# Side chains at the interface of a minibinder and VapC

The target is the bacterial ribonuclease VapC.

Target sequence: MTHYLLDTNICIYIINQKPESVYKKFKKIKLENIFISSITEFELKYGVQKDLHFERNLKVLEEFLGYLNILQFVSKDASKAAKIRVELERVGKPIGPFDLLIASQALANKLTLVTNNEKEFARIKEIKMESWL

Starting minibinder: QPSPADDPNLTSEERRAATQKFVAEAKARGQDPLELLLSYFAEKREEAKADGVPGGELVNEENVRR

The predicted pose of the binder on its target:
């Protein structure tokens, strides 16, 4: 049984129901197998705080988060992230700091990362990825 | 049945807990939680369109990205 960690952009597409391919794939998967990073929770809440309609959109976001499994960033994730960051620095191919933390959780917890930005995450060895486009 | 997310008397923490309970109860009644969630998004997108939000977007991607 595959367990998924959704990246932040995939969450946006699901909530907005665009593109259709993403939310159609989402509705075929049992909610118990879908995880969202607490880092993604921060990124989504940051975006909502900047929105003119933040009160409605925060309620929508909280509804989304209440249906899914929130994966807290913990010590083993930090250890994985530190190792990966040094490895990427040594080859001059860094990735965004929040993307690094999320990908490290996927590796440390043996989850498949769902992303449409496979090129960026492919820099990380052994990461399992899917695109839902 | 309306989601507790729209109850104006709940704090955010109370809403999360109430939503989790609502989901568990819906599953016990044989309802598909995914269909409930997606229906809720569709309803809120229509409300957003009525408020003048282009396309009814509930999360502004540009605000999230940087």
């Amino acid at each position: 049984m595959t367990h998924y960690l959704l990246d932040t952009n995939i969450c946006i597409y699901i909530i907005n129901q665009k593109p259709e391919s993403v939310y159609k794939k989402f509705k075929k998967i049992k909610l118990e197998n879908i995880f969202i990073s607490s880092i993604t929770e921060f990124e989504l809440k940051y975006g909502v705080q900047k929105d003119l309609h933040f009160e409605r959109n925060l309620k929508v976001l909280e509804e989304f988060l209440g249906y899914l499994n929130i994966l807290q960033f913990v010590s083993k994730d930090a250890s994985k992230a530190a190792k990966i960051r040094v490895e990427l620095e040594r080859v001059g191919k860094p990735i965004g700091p929040f993307d690094l933390l999320i990908a490290s959780q996927a590796l440390a917890n043996k989850l498949t990362l769902v992303t449409n930005n496979e090129k960026e995450f492919a820099r990380i060895k052994e990461i399992k990825m899917e695109s839902w486009l | 049945q309306p989601s507790p997310a729209d109850d104006p008397n709940l704090t955010s923490e109370e809403r999360r807990a109430a939503t989790q309970k609502f989901v568990a109860e819906a599953k016990a009644r044989g309802q598909d939680p995914l269909e409930l969630l997606l229906s809720y998004f569709a309803e809120k997108r229509e409300e957003a369109k009525a408020d003048g939000v282009p396309g009814g977007e509930l999360v502004n991607e540009e605000n999230v990205r940087r």

All structures and effects on binding described here come from computational prediction, not from laboratory measurement.

## The C-terminal loop

Once E61A is introduced into the binder, its predicted interaction with the target stays about the same. Glutamate at this loop position rests against the target's I12, and alanine keeps that contact, which suggests that the charge contributes little here. The starting design remains the baseline, the best design so far and the one on which the next swap is made.

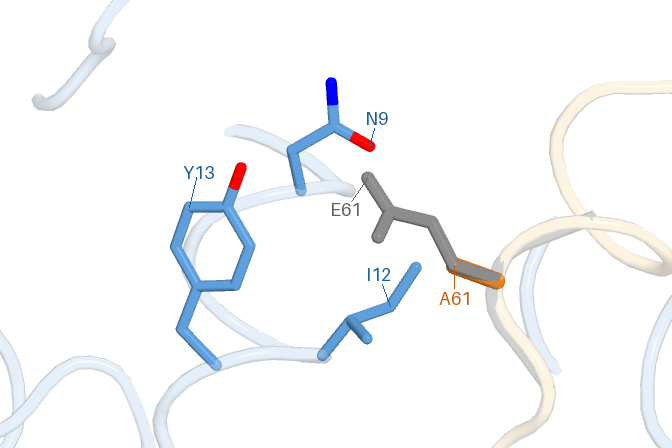
Binder swap E61A, with the old side chain in gray, the new one in orange and target residues N9, I12 and Y13 in blue. Only one of the repeated predictions is pictured each time, with dashes for its possible hydrogen bonds; some don't hold up in repeat predictions, and the text doesn't count them.

Versus the baseline, the V59Q mutant is predicted to be the stronger binder. Like valine, glutamine lies against the target's I12 and I15 and keeps a backbone hydrogen bond with N16. It also hydrogen-bonds to the backbone of target N57, which valine's hydrocarbon side chain cannot do.

Nearby, binder E61 gains hydrogen bonds to the target's N9 and Y13, while binder R45 and V64 lose contact with target N16 and E43, respectively. The added polar contacts plausibly outweigh these losses. V59Q is carried forward into the new baseline.

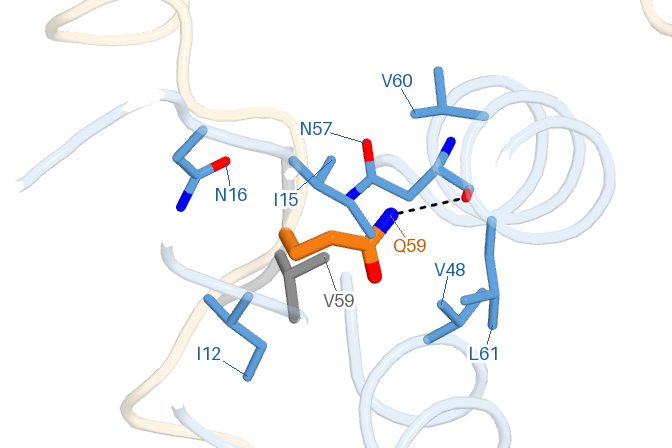
V59Q among target residues I12, I15, N16, V48, N57, V60 and L61.

## The helices and the N-terminal loop

The effect of L36R on binding is predicted to be neutral. In the binder's second helix, L36 leans on the target's Y67, whereas arginine only grazes the ring. Binder R45 and V64 regain contact with target N16 and E43. Either the leucine contact matters little or these gains offset it, and the baseline keeps leucine.

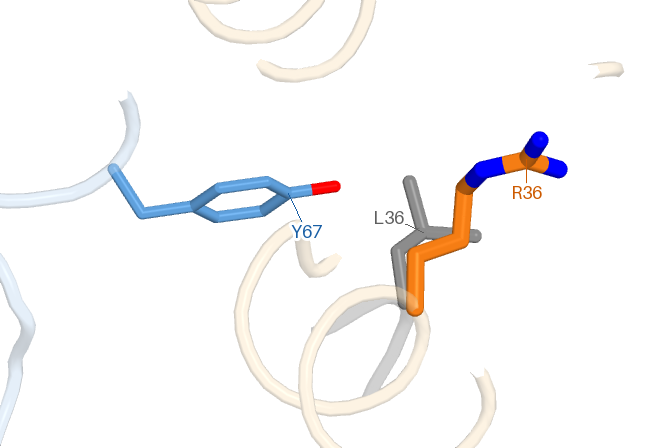
L36R beside target residue Y67.

With D6E, affinity for the target is expected to stay put. D6, in the binder's N-terminal loop, only brushes the target's K59. Glutamate carries the same charge on a longer arm but finds no lasting partner, so little changes and the swap is not kept.

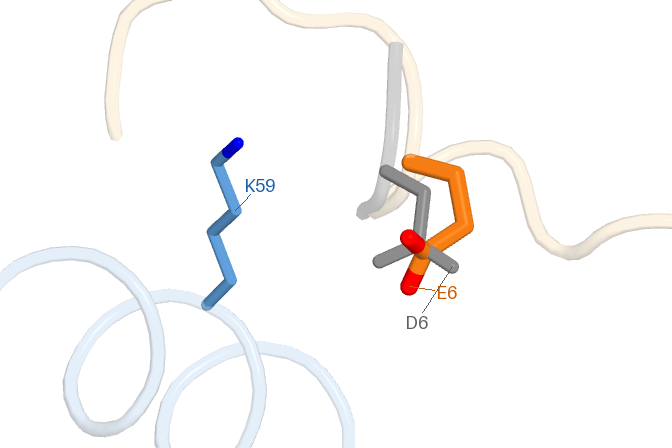
D6E shown with target residue K59.

Once T19R is introduced into the binder's first helix, the modelled interaction weakens. Threonine sits against the target's E63, G66 and Y67 and hydrogen-bonds to E63. Arginine keeps those neighbors, forming a salt bridge with target E63 and a hydrogen bond to the backbone of E62.

However, binder R16 loses its contact with target L65, and binder Q20 comes away from target G66. Glycine lets another helix approach closely, so a long side chain opposite it may disturb the surrounding fit by more than a salt bridge repays. Threonine stays.

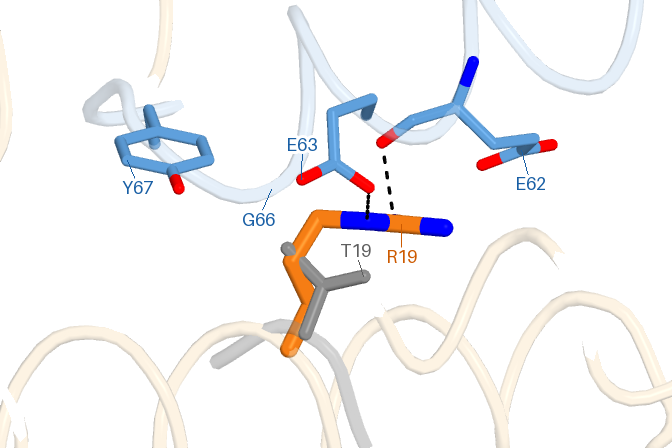
T19R with target residues E62, E63, G66 and Y67.

Against the baseline, the A48M mutant is predicted to bind about equally well. Alanine in the second helix scarcely reaches the target's R56, while the longer methionine lies against both R56 and H53. Binder R45 and N60 gain hydrogen bonds to target N16 and D51, but binder L58 loses its backbone bond with target N57. The extra reach brings no clear net benefit, and the swap is set aside.

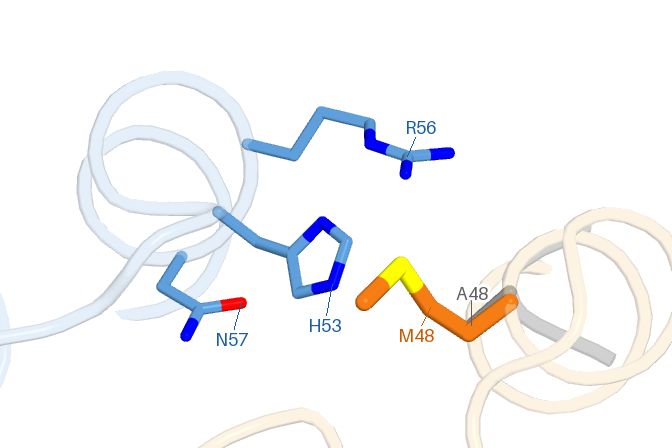
A48M near target residues H53, R56 and N57.

The computed effect of T19W on binding is detrimental. Tryptophan still meets the target's E63, G66 and Y67 but gives up threonine's hydrogen bond to E63. As with arginine, binder R16 and Q20 part from target L65 and G66, although R16 now reaches target I70. The same losses from two chemically different side chains point to bulk as the likely problem. The baseline is unchanged.

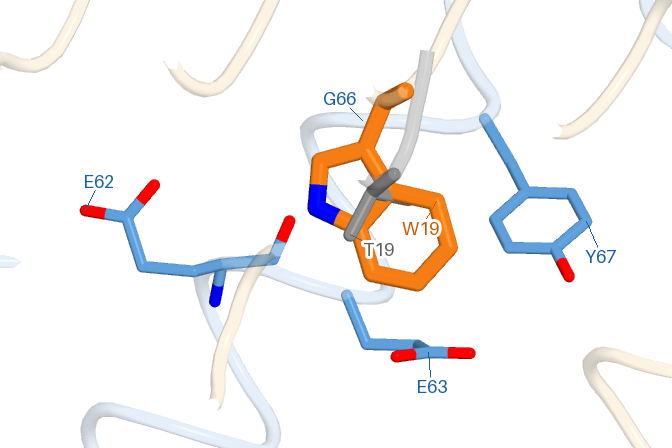
T19W facing target residues E62, E63, G66 and Y67.

With L38I, predicted affinity holds roughly steady. L38, in the second helix, contacts the target's Y23, F26 and K27 and has a backbone hydrogen bond with Q17. Isoleucine, which branches closer to the main chain, retains only Y23 and K27. That smaller hydrophobic footprint seems sufficient, though leucine stays in the baseline.

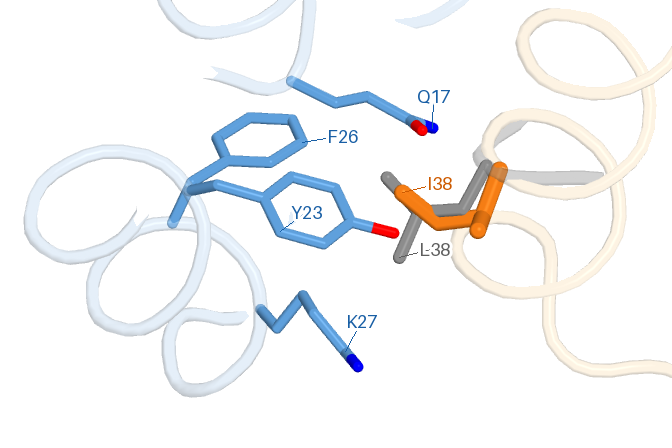
L38I among target residues Q17, Y23, F26 and K27.

Once L36F is introduced, the modelled interaction persists essentially unaltered. Aromatic rings can stack, but this phenylalanine only skims the target's Y67, where leucine makes fuller contact. Elsewhere, binder P33 reaches target L31, and binder R45 bonds to the backbone of target N16 while nearing the like-charged K18. Together with L36R, this suggests a tolerant position. The swap is not kept.

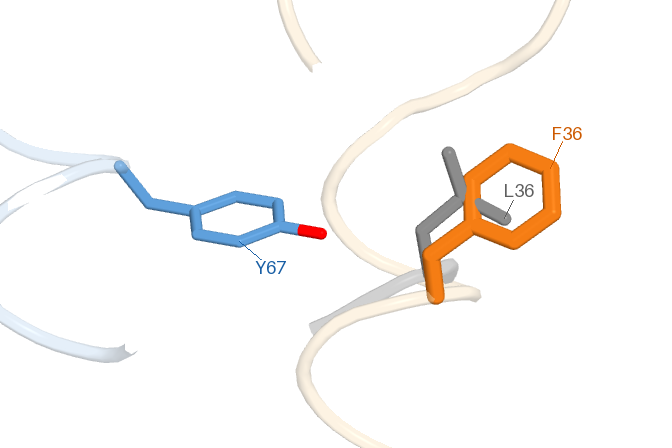
L36F beside target residue Y67.

Versus the baseline, the P33E mutant is expected to be about as good a binder. Proline, early in the second helix, touches the target's Y67. Glutamate keeps that contact and adds target L31, presumably through the nonpolar part of its side chain, while binder L34 lets go of L31. This looks like an even trade, and proline stays.

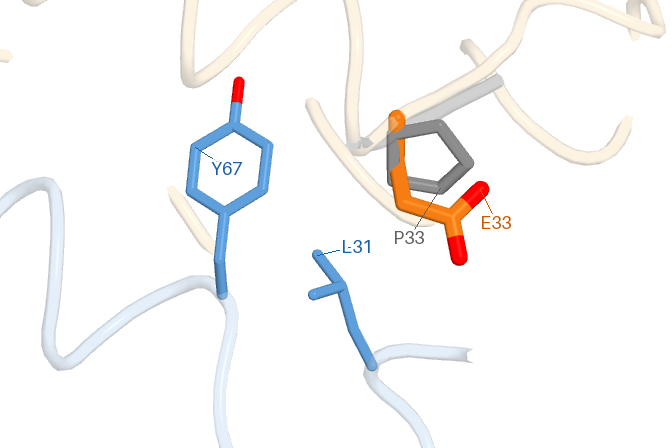
P33E with target residues L31 and Y67.

## Around the target's I15 and N16

The effect of E57A on binding is predicted to be unfavorable. E57, in the binder's C-terminal loop, makes only glancing contact with the target's N16 and N57, and alanine gains a backbone hydrogen bond with N16.

Further along, binder L58 exchanges its backbone bond with target N57 for simple packing, and binder Q59 no longer rests on target I12 and I15. A residue with little direct contact may therefore help position the rest of a loop. Glutamate is retained.

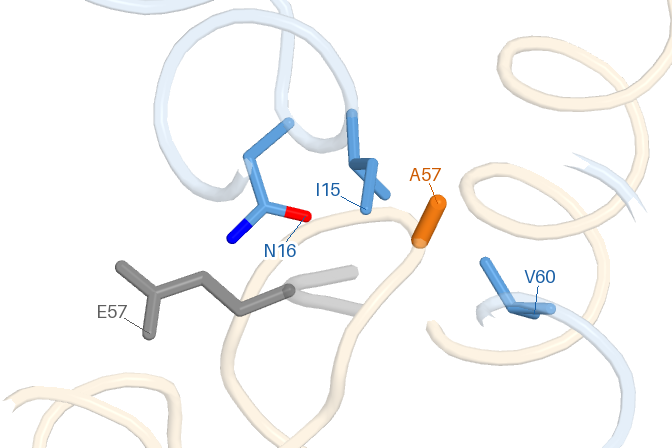
E57A with target residues I15, N16 and V60, the old binder superimposed on the new pose.

With F41L, affinity is expected to remain about where it is. From the second helix, phenylalanine spans a hydrophobic patch formed by the target's I14, I15, V60 and F64. The smaller leucine keeps only I15, and contacts shift elsewhere, with binder Q59 moving its hydrogen bond from the backbone of target N57 to that of L44. The contacts do not readily explain why so much lost packing is tolerated. The baseline keeps phenylalanine.

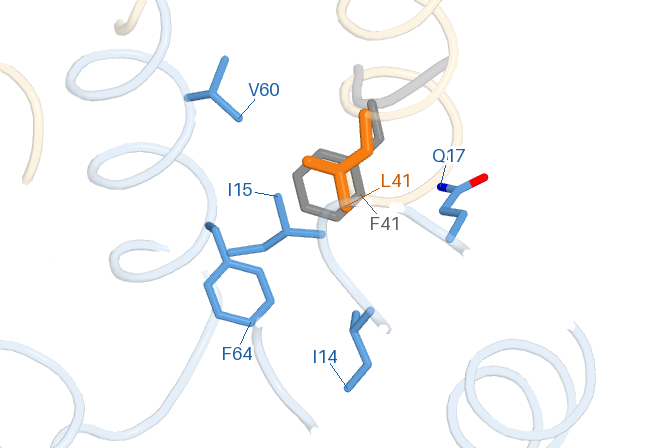
F41L among target residues I14, I15, Q17, V60 and F64.

## Along the target helix from V60 to Y67

Once T19I is introduced, the predicted interaction between binder and target strengthens. Isoleucine gives up threonine's hydrogen bond and packing with the target's E63 and lies against E62, G66 and Y67. Binder R15 now rests on target E62 and is no longer close to the like-charged K59, while binder R45 gains hydrogen bonds to the backbone of target I15 and N16.

Isoleucine is branched like threonine but offers more nonpolar surface, which probably suits the close approach over target G66. T19I joins V59Q in the baseline.

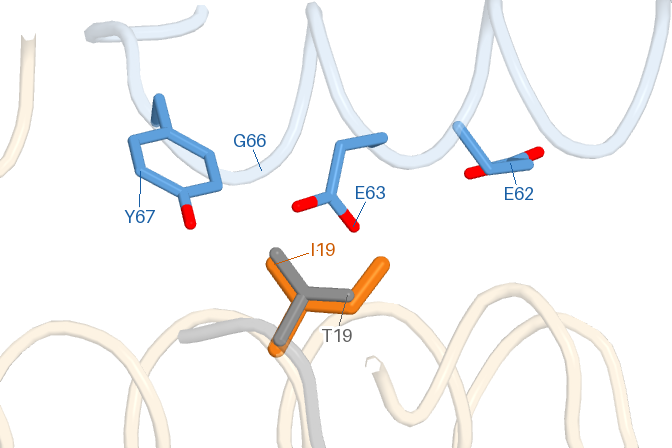
T19I facing target residues E62, E63, G66 and Y67.

Versus this baseline, the R16M mutant is predicted to be the weaker binder. R16, in the first helix, forms salt bridges with the target's E41 and E62 and touches L65, despite lying near the positive K45. Methionine preserves only the L65 contact, and binder R45 also loses its bonds to the target backbone. Binder R15 takes over a salt bridge with target E62, but that apparently cannot replace a positive charge reaching both glutamates. Arginine stays.

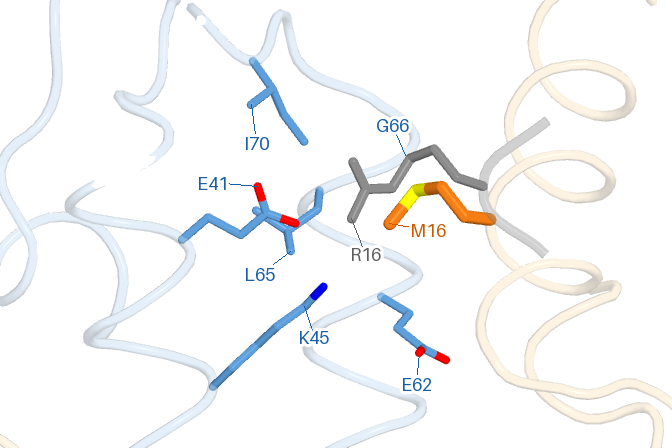
R16M with target residues E41, K45, E62, L65, G66 and I70.

The computed effect of F41E on binding is severely detrimental. In the baseline, phenylalanine covers the target's I15, V60 and F64. The mutant cannot be placed reliably on the target, so its contacts are unknown. Since leucine is tolerated here, the likely cause is the cost of stripping water from a charged group to bury it among hydrophobic residues. The swap is discarded.

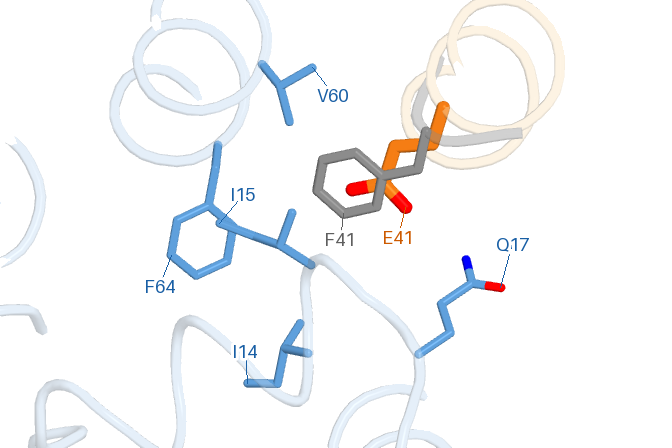
F41E superimposed on the earlier design's pose, with target residues I14, I15, Q17, V60 and F64.

With L37R, affinity for the target is expected to decrease. L37, in the second helix, nestles among the target's F26, F64 and Y67 and touches E63. Arginine forms a salt bridge with E63 and keeps Y67 but leaves both phenylalanines. Binder S3 and A5 also lose contact with target E63, and binder R15 shifts from target E62 to K59. The charge pair seems a poor exchange for filling an aromatic pocket, and leucine stays.

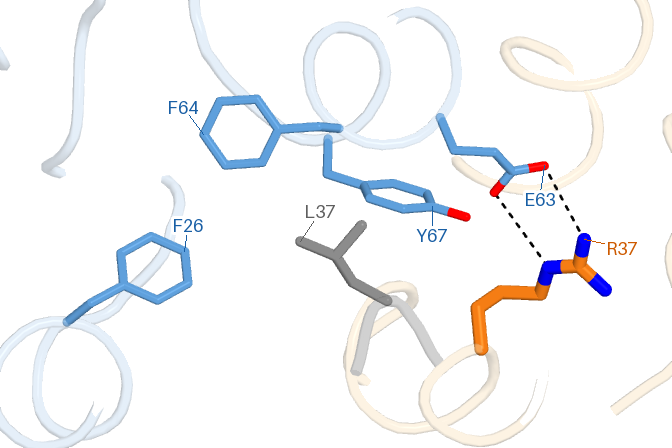
L37R among target residues F26, E63, F64 and Y67.

Once I19Y is introduced, the modelled interaction weakens sharply. Tyrosine keeps isoleucine's contacts with the target's E62, G66 and Y67 and adds packing and hydrogen bonds with E63. New contacts appear elsewhere too, including salt bridges from binder D6 and K27 to target K59 and E32.

Yet binder R16 loses both its salt bridge with target E62 and its contact with L65, and binder A5 leaves target E63. Arginine, tryptophan and tyrosine at position 19 all separate R16 from L65, which suggests that large residues unsettle the first helix whatever bonds they add. Isoleucine stays.

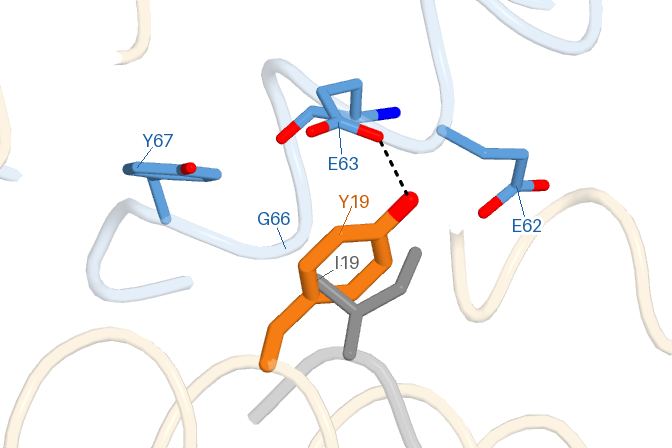
I19Y facing target residues E62, E63, G66 and Y67.

## The whole interface

The best design carries V59Q and T19I. It is predicted to bind far better than the starting design, and its interface is modelled with confidence.

Final sequence: QPSPADDPNLTSEERRAAIQKFVAEAKARGQDPLELLLSYFAEKREEAKADGVPGGELQNEENVRR

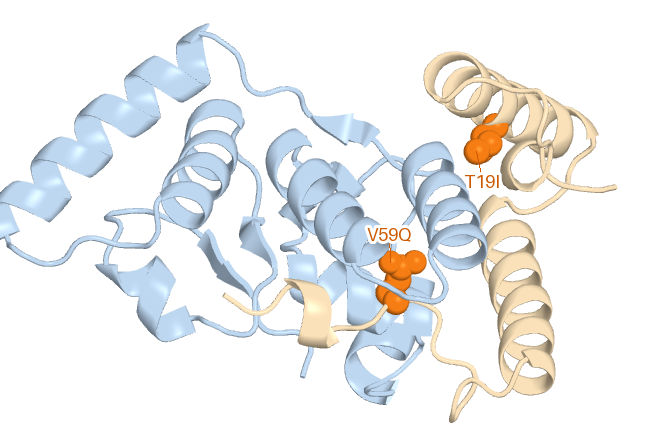
The final complex, with the target in pale blue, the binder in pale orange and the side chains changed by T19I and V59Q as orange spheres.

The predictions favor a binder with a hydrophobic center. Position 19 does best with a compact, nonpolar side chain, isoleucine, opposite the target's G66 and Y67. Leucine suits position 37, against target F26 and F64, and position 41 accepts phenylalanine or leucine beside target I15.

Around that center, they favor well-placed polar residues: arginine at 16 to pair with target E41 and E62, glutamine at 59 to reach the target backbone, and glutamate over alanine at 57, perhaps to support the loop. Binder positions 6, 33, 36, 38, 48 and 61 tolerate the swaps tried without a clear gain, although 61 is tested only before V59Q is in place.

The changes to avoid, on these predictions, are bulk at 19, charge in place of the hydrophobic residues at 37 and 41, and loss of the positive charge at 16.